Scientist: The target is a DUF4259 domain-containing protein from Planctomycetaceae: MGAWGYNTFEDDSTCDWAYDLYTAKNTVQFLRESLTPEDSDDYLEYDDCCSILGAAETVYSLLFEVRDSPPVEFQEWVQNHRGLDVTDLKPVCVLGLNRVLSKNSELNELWSENSTEYPEWKGNIERMIHAFNA

The starting binder is a nanobody, numbered sequentially along its chain: DVQLVESGGGLVQAGGSLGLSCAASGTSAGISLMGWYRQAPGKQREMVATSFTPDFADYADSAKGRFTISRDNAKNTVYLQMNSLKPEDTAVYYCNYWGLDNAVDVENYWGQGTQVTVSS

Computed backbone of the complex, before any changes:
């Protein structure tokens, strides 16, 4: 696991994903594709989980607030894209985040082995789900 | 296409209980999120509860502690047990289904709704 914390951008894979966000030509399409990765057998591999989390955090940040002091480049990106309408992505985010929290998620399997931090990691995701559902 | 068959609803006294049921049919292989929304007269439709797996549910603040969503994935059926009902719970309650059709397309379906009326 390439994570150093339980916040979304405290992971090498998620930070790598963010560089693709910064250069996307069609941001809304890039976010939608990130939220709906193709996979075999309905199993989410680690990098697909991180792509979903990164995209959902981006939509959350655009609609509500930037959380947990992500990289300055991400914070600047969000500020420069405040006019982007991503409201239609809310249900896609909820579905993707629920997939990340499912038993068919490599990231959930790995975090569930860390009894101390798993509630924090899971709670961060559940708060996004709740906000998108409101 | 997905079809949602709702049952339940009706008139109940404040403090009473009511159970709603919604079965989905025609679902494609894949994953789905089911839930209940409600709309009171003159208000926007709002989430009440959603369930992805039998062990995970999200609730509106107004429903926490009083309502329980449960899901039987084998039957593609979602239930809403409503306890300690208040007049402000009066609304049309809609079953909702979100799913990935063939792993790429997000689909959203709504039931016809069922009236819940809580008298004081």
């Amino acid at each position: 696991m390439g994570a150093w914390g339980y916040n979304t951008f405290e992971d090498d894979s998620t930070c790598d994903w963010a560089y693709d966000l910064y250069t996307a030509k069609n941001t809304v399409q890039f976010l939608r594709e990130s939220l709906t990765p193709e996979d075999s057998d309905d199993y989410l591999e680690y990098d697909d989980c991180c792509s979903i989390l990164g995209a959902a955090e981006t939509v959350y940040s655009l609609l509500f607030e930037v959380r947990d002091s992500p990289p300055v480049e991400f914070q600047e990106w969000v500020q420069n894209h405040r006019g982007l309408d991503v409201t239609d992505l809310k249900p896609v985010c909820v579905l993707g985040l629920n997939r990340v929290l499912s038993k068919n998620s490599e990231l959930n399997e790995l975090w569930s082995e860390n009894s101390t931090e798993y509630p924090e990691w899971k709670g961060n995701i559940e708060r996004m789900i709740h906000a998108f559902n409101a | 296409d997905v079809q949602l068959v709702e049952s339940g609803g009706g008139l109940v006294q404040a403090g009473g209980s009511l159970g709603l049921s919604c079965a989905a049919s025609g679902t494609s292989a894949g994953i789905s999120l089911m839930g209940w929304y409600r709309q009171a007269p003159g208000k926007q439709r709002e989430m009440v509860a959603t369930s992805f797996t039998p062990d995970f549910a999200d609730y509106a603040d107004s429903a926490k502690g009083r309502f329980t969503i449960s899901r039987d994935n084998a039957k593609n059926t979602v239930y809403l047990q409503m306890n300690s009902l208040k007049p402000e719970d009066t609304a049309v309650y809609y079953c909702n289904y979100w799913g990935l059709d063939n792993a790429v397309d997000v689909e959203n379906y709504w039931g016809q709704g069922t009236q819940v009326t809580v008298s004081s």

Colleague: Every structure here, and every gain, loss or tie, is computed rather than measured.

Scientist: The first step swaps binder leucine 33 to phenylalanine, phenylalanine 52 to serine and phenylalanine 56 to aspartate. How does predicted affinity change?

Colleague: It falls. In the starting design, our baseline, Leu33 rests on the target's Val94, Phe52 on its Leu95, Asn98 and Arg99, and Phe56 on its Asn98, Leu101, Glu126 and Ile129. Trading two rings for small polar groups may cost that packing, but the variant has no reliable pose to confirm it.

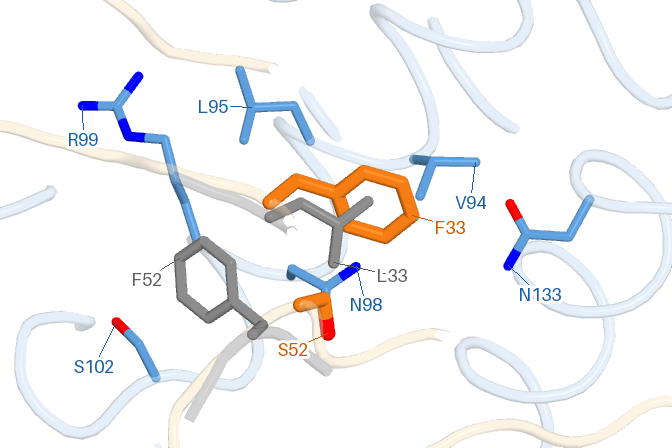
Leucine 33 to phenylalanine and phenylalanine 52 to serine, overlaid on the baseline pose, with old side chains gray, new ones orange and target residues, including Val94 and Arg99, blue. Only one of the repeated predictions is pictured each time, with dashes for its possible hydrogen bonds; the text follows the consensus of the predictions, so the two can differ.

Scientist: How does phenylalanine 52 to tryptophan, alone, rank against the baseline?

Colleague: Below it in predicted binding. The binder can't be placed with confidence, so I can only infer that the larger ring fits poorly against target Leu95, Asn98 and Arg99.

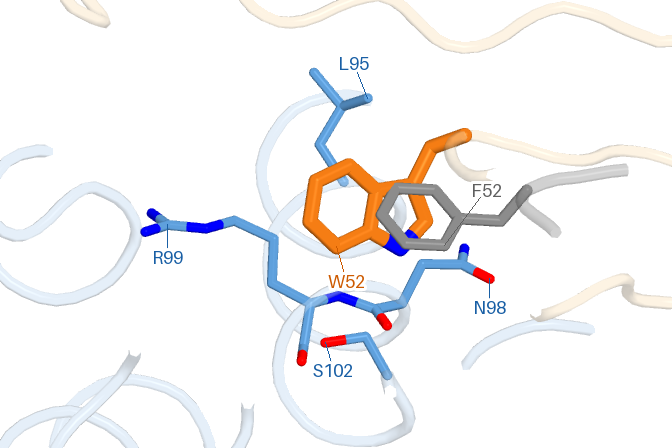
Phenylalanine 52 to tryptophan, beside target Leu95, Asn98 and Arg99.

Scientist: Take serine 32 to asparagine, phenylalanine 52 to lysine and aspartate 58 to glutamate. A stronger binder or a weaker one?

Colleague: A weaker one, as modelled, with an uncertain pose. Binder Ser32 only grazes target Leu95, but Asp58 hydrogen-bonds to target His130 and Asn133. Lengthening that acid could disturb those bonds, and lysine removes the ring at 52, so the blame can't be assigned.

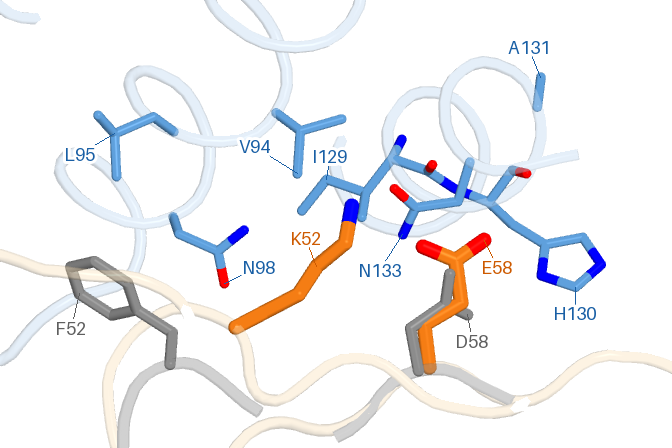
Phenylalanine 52 to lysine and aspartate 58 to glutamate, overlaid on the baseline pose near target Leu95, His130 and Asn133.

Scientist: What's your estimate for phenylalanine 52 to glutamine, phenylalanine 56 to tyrosine and glycine 99 to tyrosine?

Colleague: They weaken binding, by this prediction. Two packing side chains become more polar, and a ring replaces a glycine that just brushes target Leu95. Without a trustworthy pose, the cause stays open.

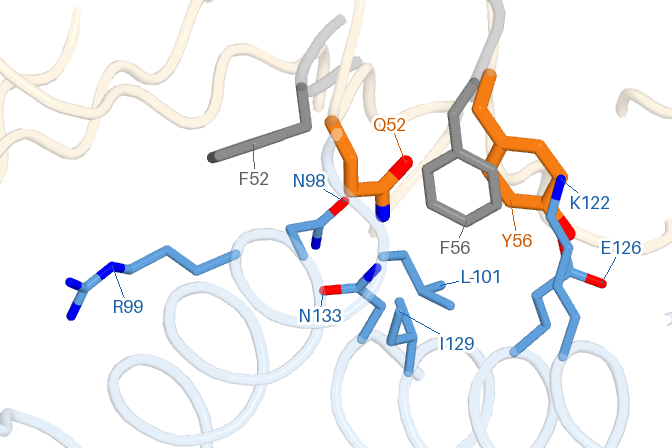
Phenylalanine 56 to tyrosine and phenylalanine 52 to glutamine, overlaid on the baseline pose near target Asn98, Leu101 and Ile129.

Scientist: Is glycine 30 to lysine, with phenylalanine 52 to leucine and tryptophan 98 to isoleucine, a downgrade?

Colleague: No, a large predicted upgrade, and the new baseline. In CDR3, Trp98 lies against target Pro91, whereas Ile98 also reaches Val94 and Leu95. A compact, branched side chain may suit that hydrophobic helix face better. Binder Leu52 keeps only target Arg99, and Lys30 makes no lasting contact.

Elsewhere, binder Tyr37 gains a hydrogen bond to target Asn133, Leu33 moves from target Val94 to Asn98, and Phe56 leaves target Glu126 and Ile129. No single swap can take the credit.

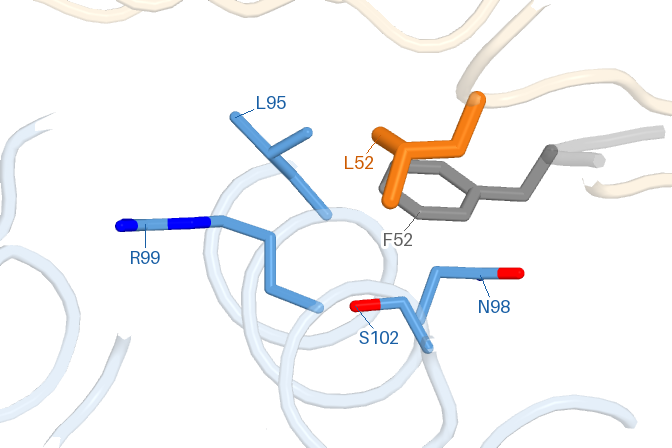
Phenylalanine 52 to leucine, beside target Leu95, Asn98 and Arg99.

Scientist: Would leucine 33 to phenylalanine, aspartate 55 to asparagine and aspartate 58 to glutamate make a stronger or weaker candidate?

Colleague: Much weaker, the prediction suggests, with no dependable pose. In the baseline, Asp55 forms a salt bridge with target Lys103, which neutral asparagine can't preserve. Phenylalanine could also crowd target Asn98. Binder Asp58 by now hardly reaches target His130.

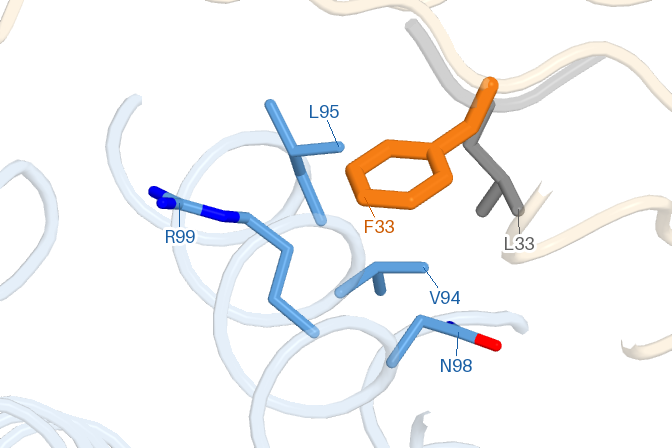
Leucine 33 to phenylalanine, overlaid on the baseline pose near target Val94, Leu95 and Asn98.

Scientist: What does asparagine 108 to valine do to predicted affinity?

Colleague: It rises, and Val108 joins the baseline. Both side chains sit against target Pro91, and a nonpolar valine plausibly suits proline's hydrocarbon ring better than an amide does. The gain comes despite binder Ala103 losing a backbone hydrogen bond to target Thr36.

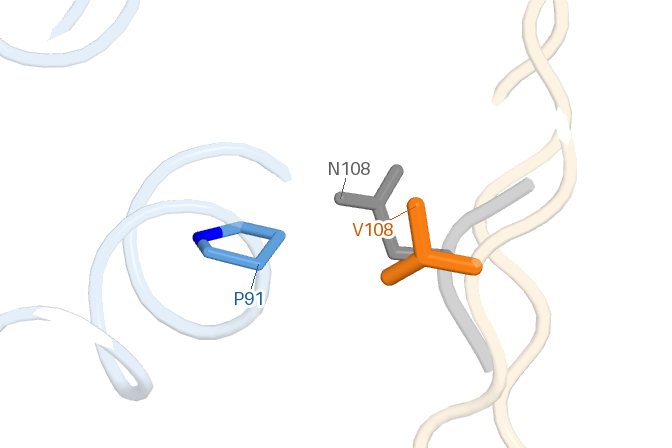
Asparagine 108 to valine, beside target Pro91.

Scientist: Where do phenylalanine 56 to leucine, leucine 100 to valine and valine 106 to alanine rank together?

Colleague: Below the baseline in computed binding. Phe56 covers target Asn98, Leu101 and Ser102, while leucine retains only Ser102. Val100 keeps target Thr36 and adds Leu95, and Ala106 still meets target Val92. Lost coverage at 56 is a reasonable suspect, although all three side chains shrink.

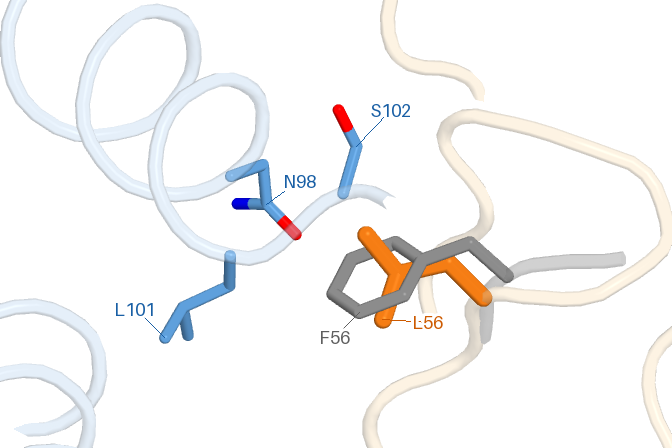
Phenylalanine 56 to leucine, beside target Asn98, Leu101 and Ser102.

Scientist: Does leucine 33 to phenylalanine by itself give a stronger binder or a weaker one?

Colleague: A far weaker one, by prediction. Leu33 nestles against target Asn98, and with phenylalanine no convincing pose emerges. This swap is enough on its own to do the damage, probably because the rigid ring needs more room than the helix leaves.

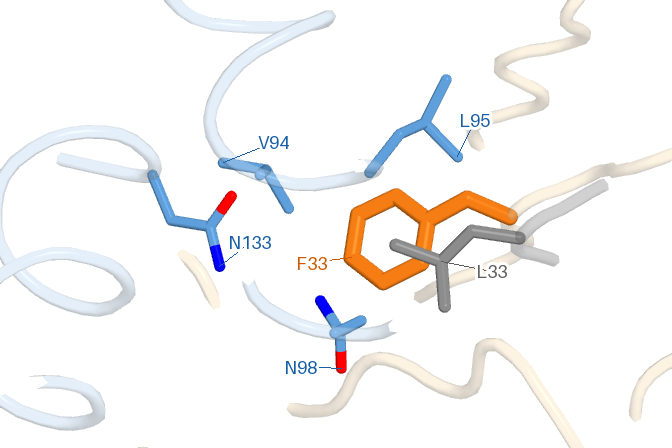
Leucine 33 to phenylalanine, beside target Val94, Leu95, Asn98 and Asn133.

Scientist: Do isoleucine 31 to leucine, leucine 33 to tyrosine and leucine 52 to tryptophan strengthen, weaken or preserve binding?

Colleague: They weaken it greatly, by this estimate. The original three pack around target Asn98 and Arg99, and the variant's placement is unresolved. Crowding would fit the earlier losses from a ring at 33 and from tryptophan at 52.

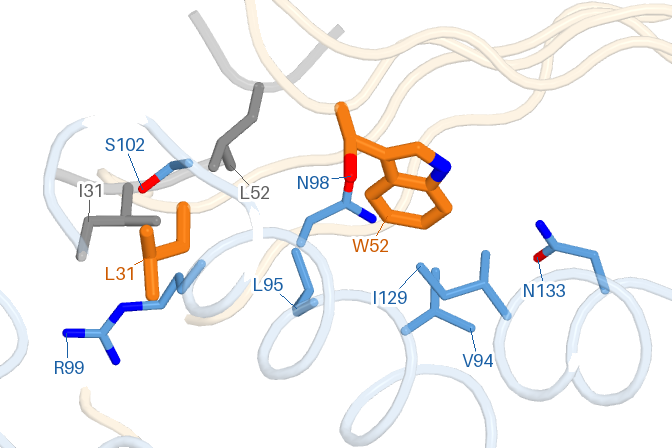
Leucine 52 to tryptophan and isoleucine 31 to leucine, near target Leu95, Asn98 and Arg99.

Scientist: Should isoleucine 31 to methionine, leucine 52 to histidine and phenylalanine 56 to leucine count as a downgrade?

Colleague: Yes, a large predicted one, and the pose shifts. Met31 adds target Asn98 to its Arg99 contact, His52 leaves Arg99 and hydrogen-bonds to Asn98, and Leu56 trades its whole patch for target Glu126. Binder Lys30 and Leu33 gain contacts, but the Asp55 salt bridge goes, along with packing by binder Tyr37 and Leu100. The new contacts apparently don't repay those losses.

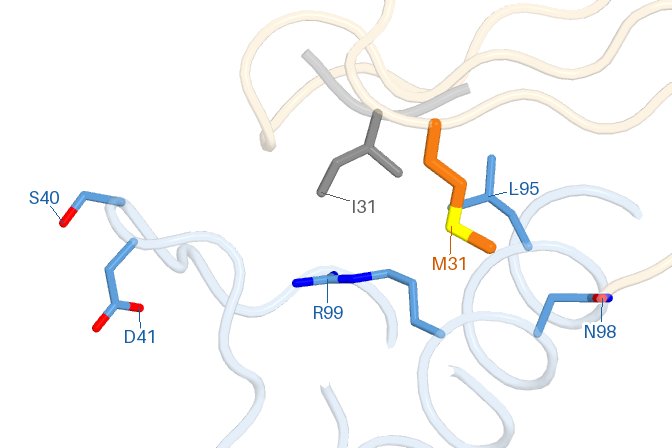
Isoleucine 31 to methionine, near target Leu95, Asn98 and Arg99.

Scientist: Would lysine 30 to asparagine be a stronger or weaker candidate?

Colleague: Neither; its predicted binding seems equivalent, so lysine stays. Lys30 has no stable partner in this baseline, and Asn30 merely skims target Asp42, so there appears to be little to gain or lose.

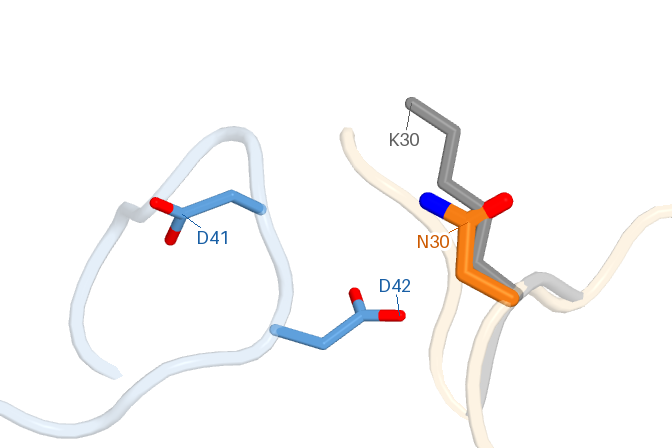
Lysine 30 to asparagine, near target Asp41 and Asp42.

Scientist: Describe the effect of aspartate 55 to asparagine, phenylalanine 56 to tryptophan and leucine 100 to phenylalanine.

Colleague: Predicted affinity falls sharply. Trp56 keeps the old packing and adds a hydrogen bond to the backbone of target Leu101, while Phe100 holds target Thr36 and adds Leu95. However, Asn55 loses the salt bridge to target Lys103, and binder Met47 comes off target Asn133. The missing charge pair may matter most, but it isn't tested alone.

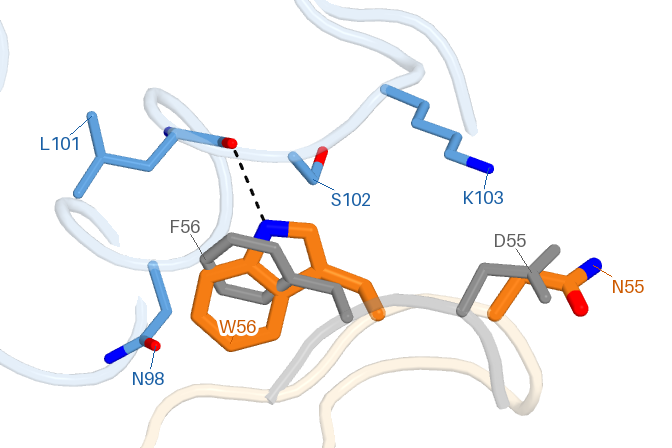
Phenylalanine 56 to tryptophan and aspartate 55 to asparagine, beside target Asn98, Leu101, Ser102 and Lys103.

Scientist: How does isoleucine 31 to arginine rank?

Colleague: Below the baseline in modelled binding. Ile31 leans on target Arg99. Arginine keeps that contact and forms salt bridges with target Asp39 and Asp42, but it also puts a positive charge close to Arg99's own. That repulsion may outweigh the bridges.

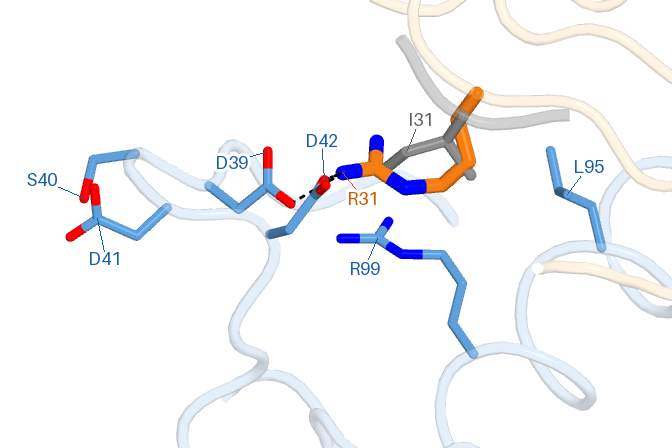
Isoleucine 31 to arginine, near target Asp39, Asp42 and Arg99.

Scientist: Now aspartate 101 to isoleucine, alanine 103 to arginine and valine 104 to glycine. A stronger binder or a weaker one?

Colleague: A stronger one, as predicted, and all three enter the baseline. Where Ala103 has no consistent contact, Arg103 lies against target Glu33 and Glu38, an acidic patch that should suit a positive charge. Gly104 replaces valine's packing on target Thr36 with a backbone hydrogen bond. Binder position 101 has no regular partner either way.

Binder Lys30 also gains a salt bridge to target Glu38, and Leu33 adds target Val94 and Leu95. The swaps share the credit.

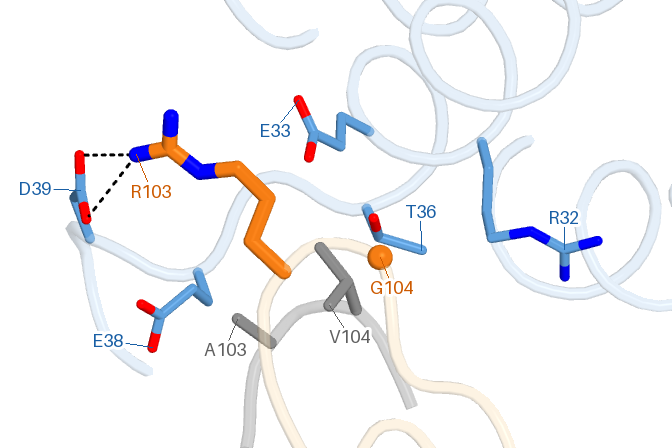
Alanine 103 to arginine and valine 104 to glycine, beside target Glu33, Thr36 and Glu38.

Scientist: What's your estimate for the binder's arginine 103 to lysine?

Colleague: It preserves binding, by this prediction, and arginine stays. Lysine lies against the same target Glu33 and Glu38, suggesting that either long, positive side chain serves.

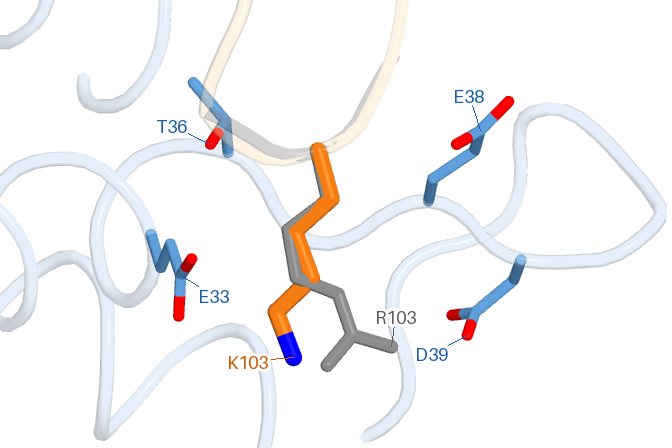
Arginine 103 to lysine, beside target Glu33 and Glu38.

Scientist: Is leucine 33 to serine, with leucine 100 to glutamine and glycine 104 to glutamine, a downgrade?

Colleague: Yes, a large one in predicted binding. Ser33 keeps little of leucine's packing on target Val94, Leu95 and Asn98, and Gln100 scarcely reaches target Thr36. Gln104 exchanges the Thr36 bond for hydrogen bonds to target Gln29 and Arg32. The binder's Lys30 salt bridge disappears, and contacts around target Asn133 rearrange. The new polar bonds probably can't replace the lost hydrophobic packing.

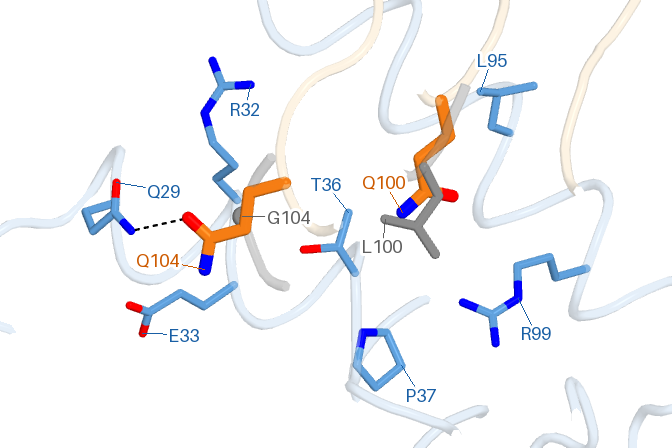
Glycine 104 to glutamine and leucine 100 to glutamine, near target Gln29, Arg32, Thr36 and Leu95.

Scientist: Which design comes out best overall?

Colleague: The baseline carrying Lys30, Leu52, Ile98, Ile101, Arg103, Gly104 and Val108. It is predicted to bind far better than the start, with a confidently modelled interface: DVQLVESGGGLVQAGGSLGLSCAASGTSAKISLMGWYRQAPGKQREMVATSLTPDFADYADSAKGRFTISRDNAKNTVYLQMNSLKPEDTAVYYCNYIGLINRGDVEVYWGQGTQVTVSS

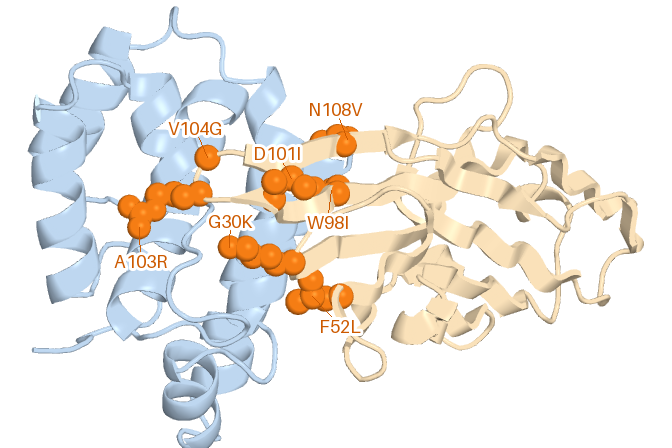
The final complex, with the target pale blue, the binder pale orange and side chains that differ from the start as orange spheres.

Scientist: So what does this target want from a binder?

Colleague: The predictions favor medium-sized aliphatic side chains along the target helix from Pro91 to Arg99. Binder Ile98, Val106 and Val108 cover its Pro91 end, while Ile31, Leu33 and Leu52 continue toward Arg99. Beyond them, binder Phe56 spreads a ring over target Asn98, Leu101 and Ser102, and framework Tyr37 and Met47 meet target Asn133.

Around that core, they favor complementary charges: binder Asp55 with target Lys103, Lys30 with target Glu38, and arginine or lysine at binder 103 beside target Glu33 and Glu38. Binder Leu100 and the Gly104 backbone hold target Thr36. Many of these preferences rest on grouped swaps, so they are tentative.

The clearest things to avoid in the binder are phenylalanine at 33, tryptophan at 52 and arginine at 31, each of which lowers predicted affinity alone. Grouped swaps also argue against neutralizing Asp55, shrinking Phe56 or making the hydrophobic core polar, even when new hydrogen bonds appear.